Substitutions in a nanobody against CbpM

The target is the chaperone-modulator protein CbpM from Enterobacterales.

Target sequence: MAEIEITYTVTELCQSTGIMQDELVEVVGLGVIMPLEPEATVWVFDADALNNLKRARRLQHELDLDWSGVAMTLMLLERIEQLKKENDQLRRQLDRFVQTS

Starting nanobody sequence: QVQLQESGGGLVQAGGSLRLSCTTSGFSTRFAIISWFRQAPGEEREFVGEILVGLDITRYADSVKGRFTISRDNAKNTFYLQMNSLKTEDTAVYYCARLRTLLSSPGDPKNYGPWGQGTQVTVSS

Predicted starting complex, target first:
Amino acid sequence: MAEIEITYTVTELCQSTGIMQDELVEVVGLGVIMPLEPEATVWVFDADALNNLKRARRLQHELDLDWSGVAMTLMLLERIEQLKKENDQLRRQLDRFVQTS
Amino acid sequence: QVQLQESGGGLVQAGGSLRLSCTTSGFSTRFAIISWFRQAPGEEREFVGEILVGLDITRYADSVKGRFTISRDNAKNTFYLQMNSLKTEDTAVYYCARLRTLLSSPGDPKNYGPWGQGTQVTVSS
């Protein structure tokens, strides 16, 4: 039992971020955020979705991107982080092999 | 309604090849991350590889790198897993799935769905 999950309606997300409802539908369709039950007639979102929407809105505004450009940027940023982790792991492995030779 | 359907599995001798298909519907593949997983009996689903659809960038698990290739058709509704130099260790049910959001961490089966029935690949020695 026990954990309280705060949820947000479409109206609340739009008010919190300044995004129009048509824009919110677009960003959900692009996969930037996802409602808790995507097939429901009334969408609700969790706090992670709100935080991700705020980050997406910042990118849109600061870089003057349309929402497709924001989606592409988010995909590339996630891939960069994965590559950095893989690179760090490989460097640690290589350092262990080299240090006593 | 989001659907992904796997096909093309079968019985093959070690060293052989198979090509699996993943037919998609109910979502746009303009910007999506489509991944292949496999599950051997008694084990959890294991990441095999993925394609970042808008960019056609692929990534593979170390265990299959160099042997497996992910591609897509011109219609963009079907994805393929070409499996070469098959080993008995590759025996599993193979699944394709979509990453739930572009910000979800790839590789963890919990971040994917919905799941299809999968297609059985059996590699005999």
């Amino acid at each position: 039992m026990a954990e309280i999950e705060i949820t947000y309606t479409v109206t609340e997300l739009c008010q919190s971020t300044g995004i129009m409802q048509d824009e919110l539908v677009e960003v959900v369709g692009l996969g930037v955020i996802m409602p808790l039950e995507p097939e429901a007639t009334v969408w609700v979102f969790d706090a992670d979705a709100l935080n991700n929407l705020k980050r997406a809105r910042r990118l849109q505004h600061e870089l003057d991107l349309d929402w497709s450009g924001v989606a592409m940027t988010l995909m590339l940023l996630e891939r960069i982080e994965q590559l950095k982790k893989e690179n760090d792991q490989l460097r640690r492995q290589l350092d262990r092999f080299v240090q006593t030779s | 309604q989001v659907q992904l359907q796997e096909s093309g599995g079968g019985l093959v001798q070690a060293g052989g090849s198979l090509r699996l298909s993943c037919t998609t519907s109910g979502f746009s593949t303009r910007f999506a991350i489509i991944s292949w997983f496999r599950q051997a009996p008694g084990e959890e689903r294991e990441f095999v590889g993925e394609i970042l659809v808008g960019l056609d960038i692929t990534r593979y698990a170390d265990s299959v790198k160099g042997r497996f290739t992910i591609s897509r058709d011109n219609a963009k509704n079907t994805f393929y897993l070409q499996m070469n130099s098959l080993k008995t260790e590759d025996t599993a049910v193979y699944y394709c799935a979509r990453l739930r959001t572009l910000l979800s961490s790839p590789g963890d089966p919990k971040n994917y769905g919905p799941w299809g029935q999968g297609t059985q690949v059996t590699v005999s020695s």

Every complex described here is a computed model, and every binding outcome is a prediction, not a measurement.

The first variant is S104G, with residues numbered sequentially along each chain. Ser104 sits in the nanobody's CDR3 loop and only grazes the target's Glu78. The S104G form is predicted to perform worse than the starting design, which remains the current lead. It has no reliable placement on the target, so its contacts cannot be read. Glycine may make the loop too flexible.

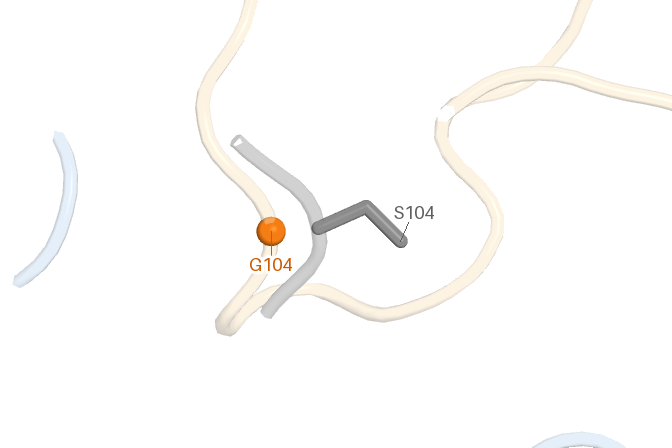
S104G is shown with the old residue in gray and the new in orange, and no target residue, otherwise blue, is near enough to draw. Here and below, any dashes link polar atoms that lie close in one sampled model; the text follows the consensus of the predictions, so the two can differ.

S104K gives the same serine, at the fringe of target Glu78, a long, positively charged side chain. Taken alone, this variant is expected to bind less tightly than the current lead. The model settles on no clear arrangement, so there is no evidence of a salt bridge. Since both glycine and lysine fare worse, serine may help shape the loop.

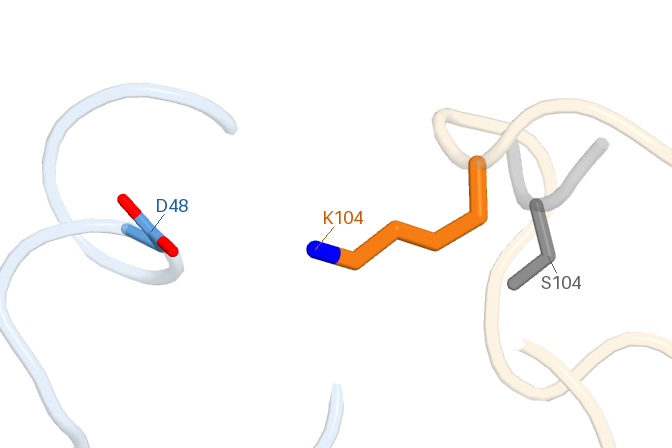
S104K is shown with the target's Asp48.

In CDR2, G54I puts a branched hydrophobic residue in place of Gly54, which lies just within reach of the target's Met72 and Met75. As modeled, it appears to impair binding. The complex is too uncertain to interpret, but isoleucine may be too bulky so close to the target helix.

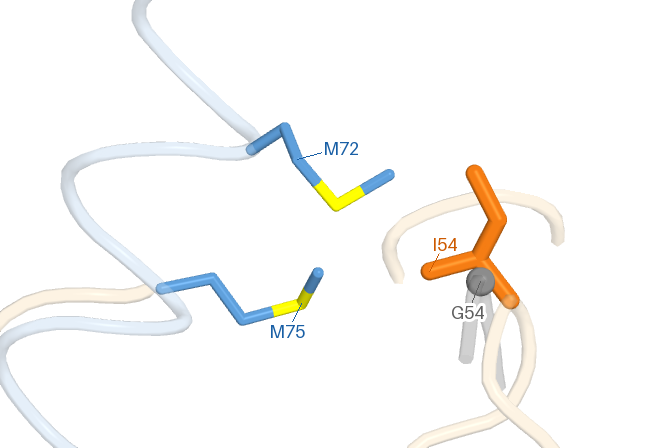
G54I is shown with the target's Met72 and Met75.

Thr101 in CDR3 rests against the target's Ile33, and T101V exchanges its hydroxyl for a methyl group. Against the target, this form is predicted to do worse than the current lead. No dependable binding geometry emerges. Valine is nearly the same shape as threonine, which suggests that the hydroxyl matters, although the contacts do not show why.

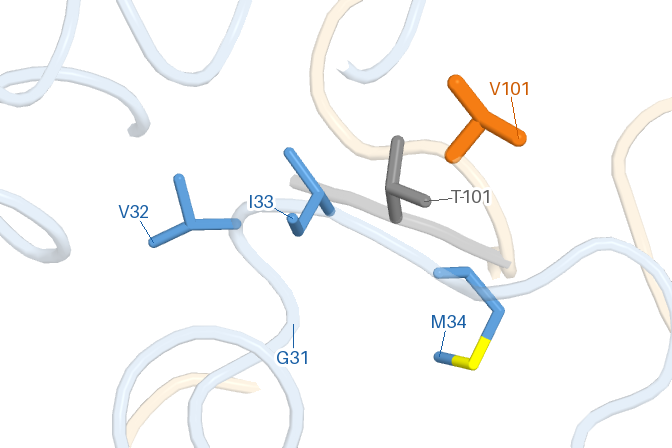
T101V is overlaid on the earlier design's pose, beside target residues Gly31, Val32, Ile33 and Met34.

R30N shortens Arg30 in CDR1, which forms a hydrogen bond with the target's Ser68. On its own, the variant is expected to bind less tightly than the current lead. Its position on the target is unresolved. Asparagine can also form hydrogen bonds, but it may lack the reach needed here.

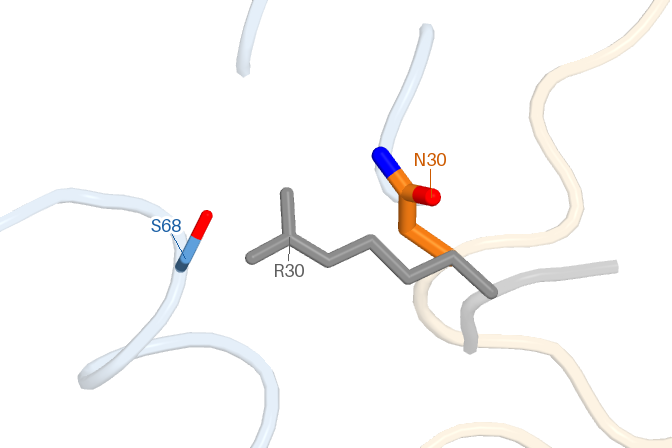
R30N is shown with the target's Ser68.

T101M+L102A changes two CDR3 neighbors. Thr101 touches the target's Ile33, while Leu102 lies against target Gly31, Ala71 and Met75 and shares a backbone hydrogen bond with Gly31. In the model, the pair appears to weaken binding. No trustworthy complex results. Alanine probably gives up hydrophobic contact and methionine may crowd the target loop, but the two effects cannot be separated.

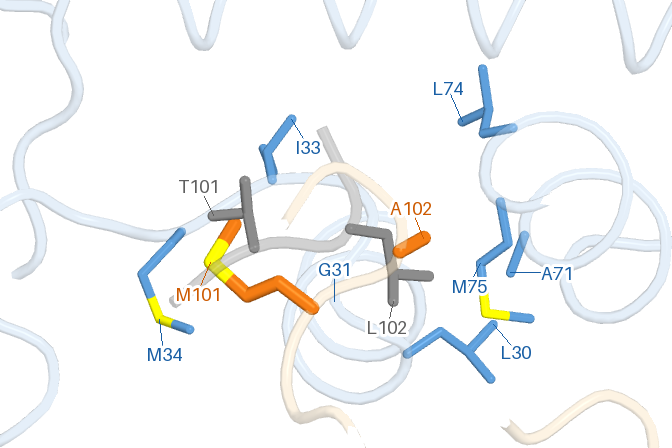
T101M+L102A is shown with target residues including Gly31, Ile33, Ala71 and Met75.

L102I replaces the same leucine, set among target Gly31, Ala71 and Met75, with its isomer. The L102I form is predicted to perform better than the current lead and takes its place. Ile102 keeps the backbone hydrogen bond and the earlier contacts, and also reaches the target's Val32 and Leu74. Next door, the nanobody's Leu103 gains contact with target Glu78. Moving the branch point toward the backbone probably gives a closer fit in this hydrophobic site between a target loop and helix.

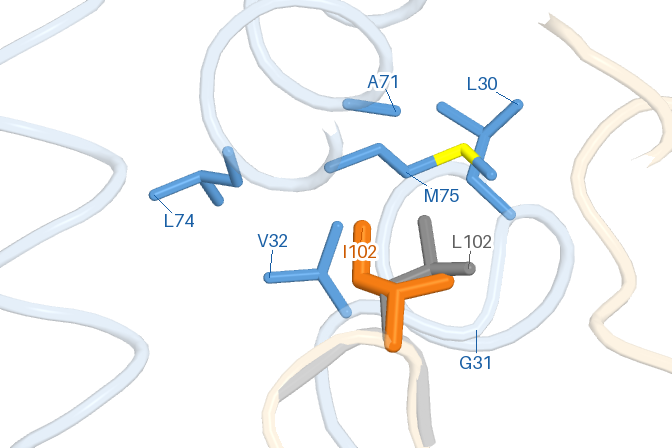
L102I is shown with target residues including Gly31, Val32, Ala71, Leu74 and Met75.

G113Y adds an aromatic side chain at Gly113, a CDR3 residue with no lasting contact with the target. This variant is expected to bind more tightly than the current lead, and the substitution is carried forward with L102I. Tyr113 lies against the target's Met34, Pro38 and Glu39 and forms a hydrogen bond with Glu39. Elsewhere, the nanobody's Leu55 trades target Met72 for Arg79, and its Phe31 and Leu52 lose touch with target Met75. The new patch seems to outweigh those losses, probably because tyrosine offers a ring to the nonpolar residues and a hydrogen bond donor to the acidic one.

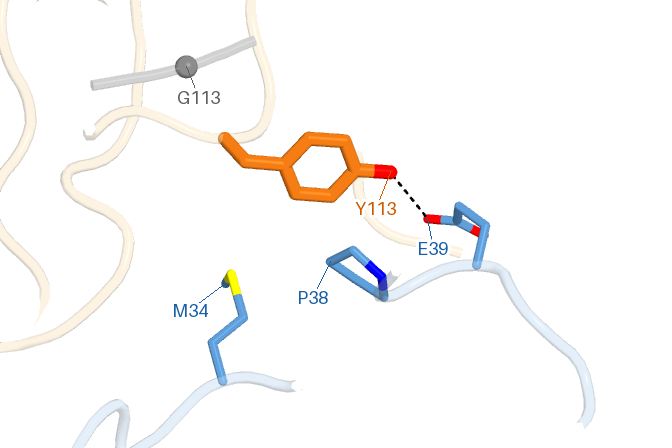
G113Y is shown with the target's Met34, Pro38 and Glu39.

Y113Q swaps that tyrosine, with its contacts to target Met34, Pro38 and Glu39, for a flexible amide. The modeled substitution appears to impair binding. Gln113 merely brushes Met34, and the hydrogen bond is gone. The nanobody gains contacts with target Met75 and Val32 but loses others with Arg79 and Leu74. A polar group without the broad ring seems insufficient to hold this target loop.

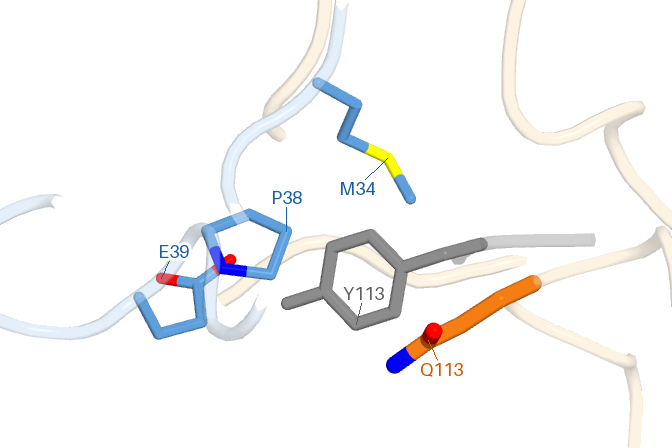
Y113Q is shown beside target residues Met34, Pro38 and Glu39.

R30L+Y113P replaces both the arginine that bonds to target Ser68 and the tyrosine that covers target Met34, Pro38 and Glu39. This form is predicted to perform far worse than the current lead. Neither Leu30 nor Pro113 stays in contact with the target, and renewed contacts with target Met75 and Val32 do not compensate. Neither new side chain can form a hydrogen bond, and proline may also distort CDR3, though the share of each substitution is unknown.

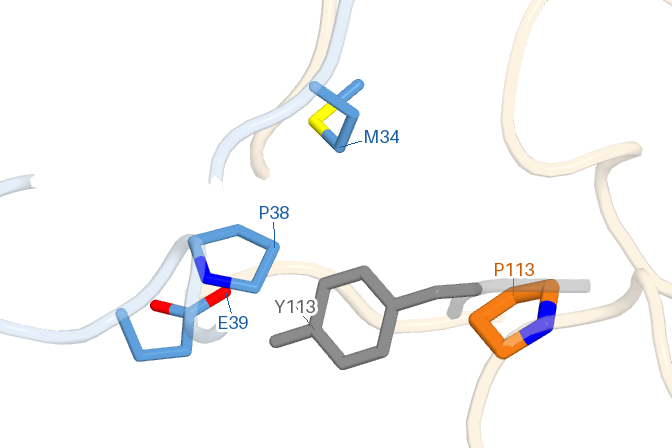
The Y113P substitution is shown with the target's Met34, Pro38 and Glu39.

I102E introduces a negative charge at Ile102, which in the current lead contacts the target's Gly31, Ala71, Leu74 and Met75. Taken alone, the variant is expected to bind far less tightly. The model finds no convincing way to seat it. The likely reason is the cost of taking a carboxylate out of water and burying it among nonpolar residues.

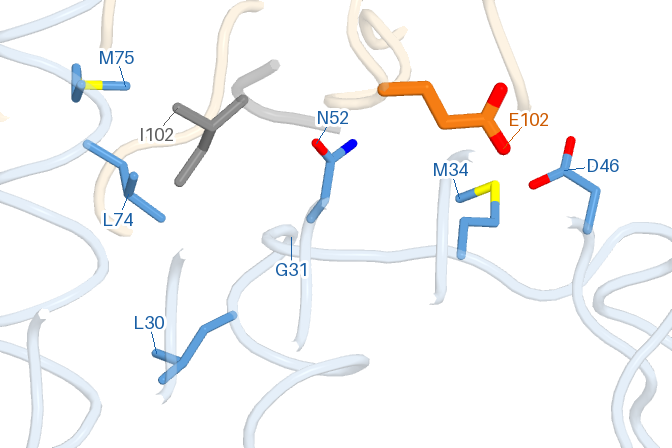
I102E is overlaid on the earlier design's pose, with target residues including Gly31, Leu74 and Met75.

R30Q+I102V shortens two nanobody side chains: Arg30, the partner of target Ser68, and Ile102, which sits against target Gly31, Ala71, Leu74 and Met75. Modeled together, they appear to impair binding greatly. Gln30 only skims Ser68. Val102 keeps the backbone hydrogen bond and still meets Leu74 and Met75, but no longer fits closely against Gly31 or Ala71. The nanobody's Phe31 and Leu55 also lose contacts. A missing hydrogen bond to Ser68 and an underfilled hydrophobic site could both contribute.

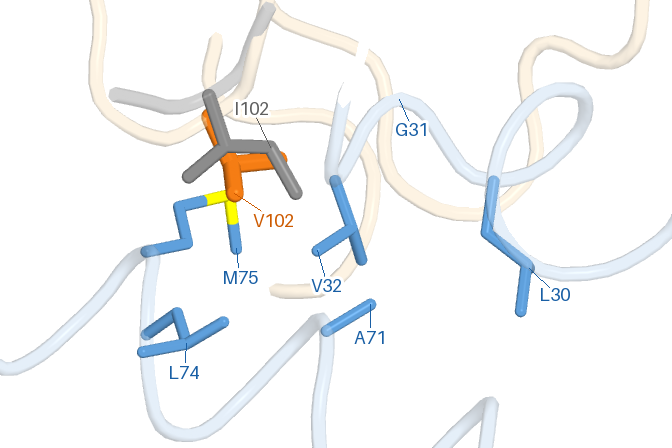
The I102V substitution is shown with target residues including Gly31, Ala71, Leu74 and Met75.

T101S+Y113G trims two CDR3 residues. In the current lead, Thr101 lies along the target's Val32, Ile33 and Met34, and Tyr113 engages Met34, Pro38 and Glu39. Against the target, this form is predicted to fare far worse. Its binding mode cannot be established. Glycine at 113 undoes an earlier gain, which probably explains part of the drop, while the effect of serine alone is unknown.

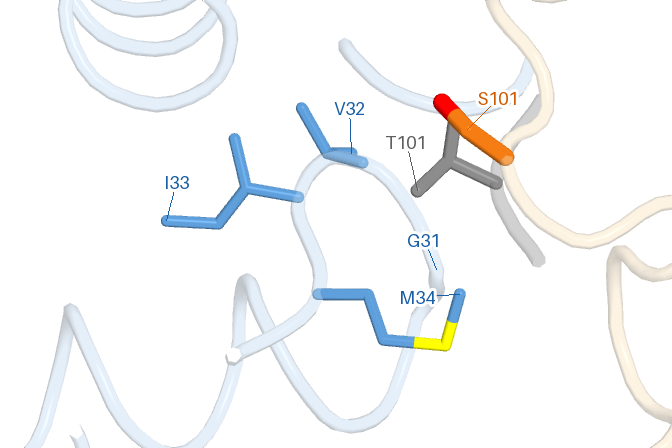
The T101S substitution is shown with the target's Gly31, Val32, Ile33 and Met34.

T101F places a large ring where Thr101 meets target Val32, Ile33 and Met34. By itself, the variant is expected to bind much less tightly than the current lead. No well-defined complex is obtained. Together with T101V, this suggests a snug position that suits threonine's small size as well as its hydroxyl.

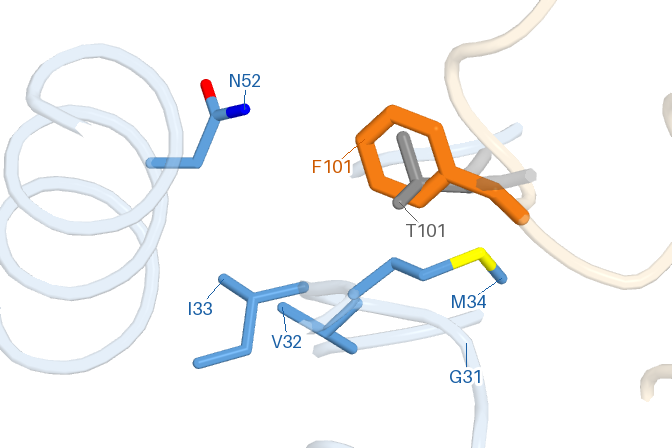
T101F is shown with target residues Gly31, Val32, Ile33, Met34 and Asn52.

F31L removes the ring of Phe31 in CDR1, which contacts the target's Leu30, Ser68, Ala71 and Met72. In the model, this appears to weaken binding severely. Leu31 keeps the contacts with Ser68, Ala71 and Met72 but no longer reaches Leu30. The nanobody's Leu55 also shifts from target Arg79 to Met72, and its Ile102 from target Leu74 to Val32. Leucine is hydrophobic too, so the length and flat face of phenylalanine are probably what count.

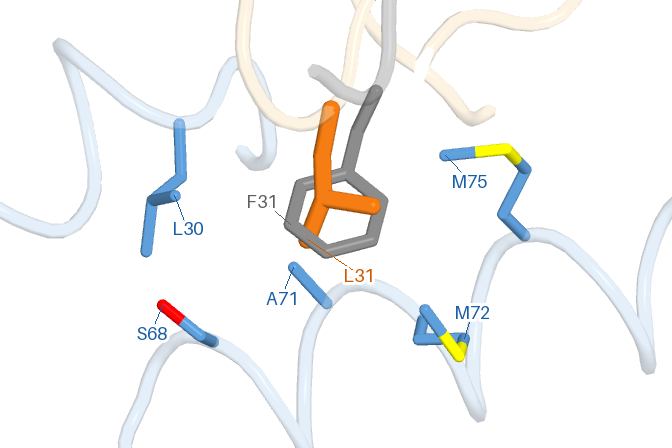
F31L is shown with the target's Leu30, Ser68, Ala71, Met72 and Met75.

G54A+I102F enlarges Gly54, which lightly touches target Met72 and Met75, and Ile102, which contacts target Gly31, Ala71, Leu74 and Met75. This form is predicted to perform better than the current lead, and both substitutions are carried forward. Ala54 rests on Met75, while Phe102 keeps the backbone hydrogen bond and isoleucine's contacts and adds target Val32. The nanobody's Phe31 and Leu52 regain Met75, and its Thr101 reaches Gly31. In exchange, the nanobody's own Ile33 and Leu55 leave Met75, and Leu55 also leaves target Arg79. A methyl group may fit at 54 where isoleucine does not, and the ring may fill the site at 102 more fully, but neither substitution is tested alone.

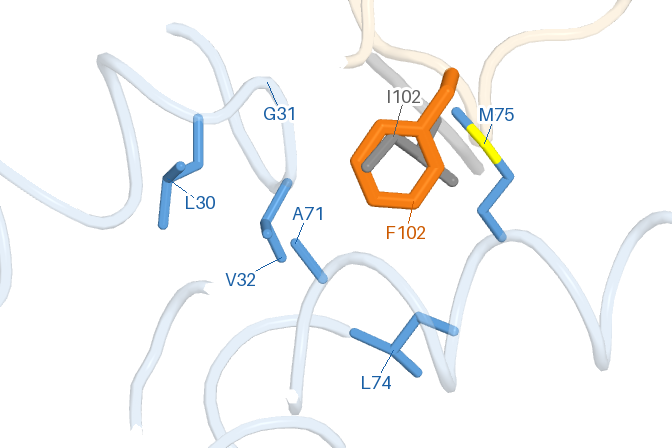
The I102F substitution is shown with target residues including Gly31, Val32, Ala71, Leu74 and Met75.

R30N is now made in this new background, where Arg30 still forms its hydrogen bond with target Ser68. Taken alone, the variant is expected to bind less tightly than the current lead. Asn30 makes no persistent contact with the target, which supports the inference that it is too short to reach Ser68.

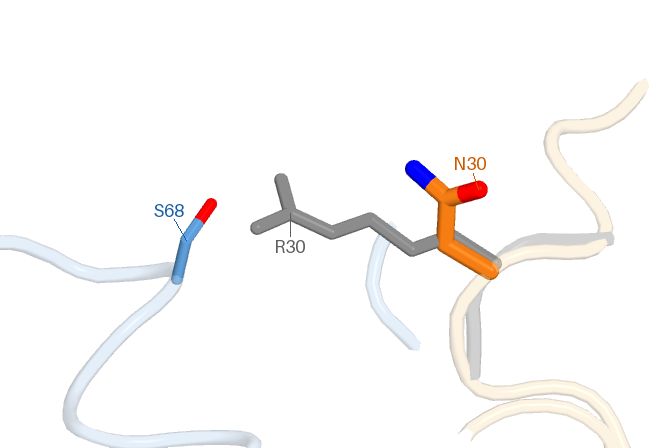
R30N is shown beside target residue Ser68.

R30N+L55R combines the same replacement of Ser68's partner with a positive charge at Leu55, a CDR2 residue that leans on the target's Leu76. As modeled, the pair appears to impair binding greatly. The nanobody cannot be placed with any certainty. The drop is larger than with R30N alone, which points to an added cost from Arg55, perhaps through lost hydrophobic contact or repulsion from the target's nearby Arg79.

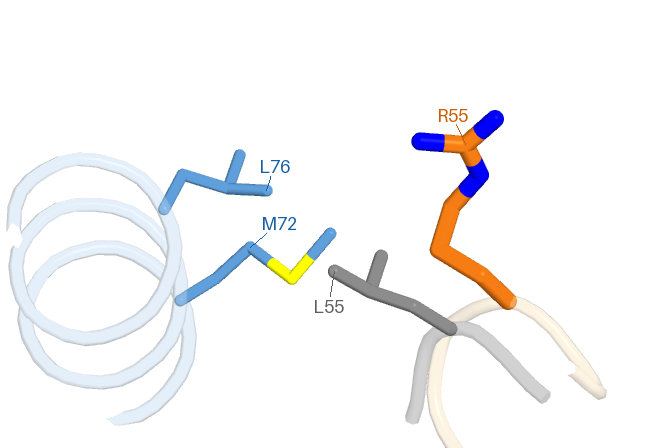
The L55R substitution is shown with the target's Met72 and Leu76.

The best design in the series carries G54A+L102F+G113Y relative to the start. It is predicted to bind far better than the starting nanobody, and its interface is modeled with confidence.

Final nanobody sequence: QVQLQESGGGLVQAGGSLRLSCTTSGFSTRFAIISWFRQAPGEEREFVGEILVALDITRYADSVKGRFTISRDNAKNTFYLQMNSLKTEDTAVYYCARLRTFLSSPGDPKNYYPWGQGTQVTVSS

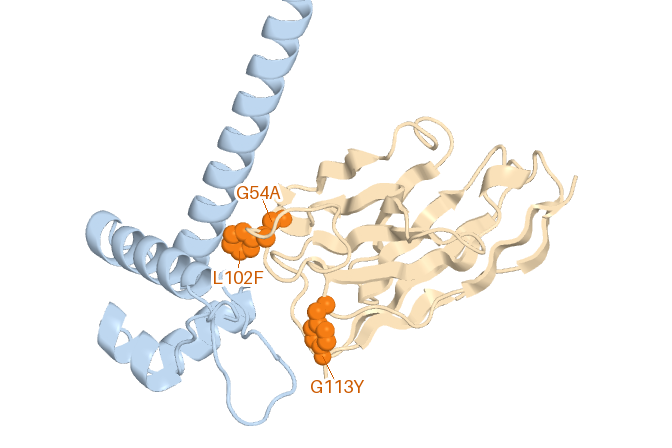
The whole final complex is shown with the target in pale blue, the nanobody in pale orange and the side chains that differ from the start as orange spheres.

The predictions favor a binder that covers the hydrophobic surface formed by the target helix around Ala71, Leu74 and Met75 and the loop beginning at Gly31. At its center, nanobody position 102 makes a backbone hydrogen bond to Gly31 and does best with a substantial nonpolar side chain: isoleucine, or phenylalanine in company with Ala54. The nanobody's aromatic Phe31 extends this cover to target Leu30 and Met72, while its Leu52, small Ala54 and Leu55 meet target Met75 and Leu76.

Along the target loop, the models prefer a compact threonine at nanobody position 101 and a tyrosine at 113, which joins ring contact on target Met34 and Pro38 to a hydrogen bond with Glu39. In CDR1, they prefer the long Arg30 for reaching target Ser68. The nanobody's Arg100 bonds to the backbone of target Pro35 and Leu36, and its Ile57 and Leu103 add further contact, though none of these three is varied.

The predictions argue against a negative charge at 102, bulky side chains at 54 or 101, loss of the hydroxyl at 101, loss of the rings at 31 or 113, a shorter residue at 30, glycine or lysine at 104, and probably arginine at 55. Overall, they favor nonpolar side chains sized to each site, with the hydrogen bonds to the target's Gly31, Glu39 and Ser68 kept in place.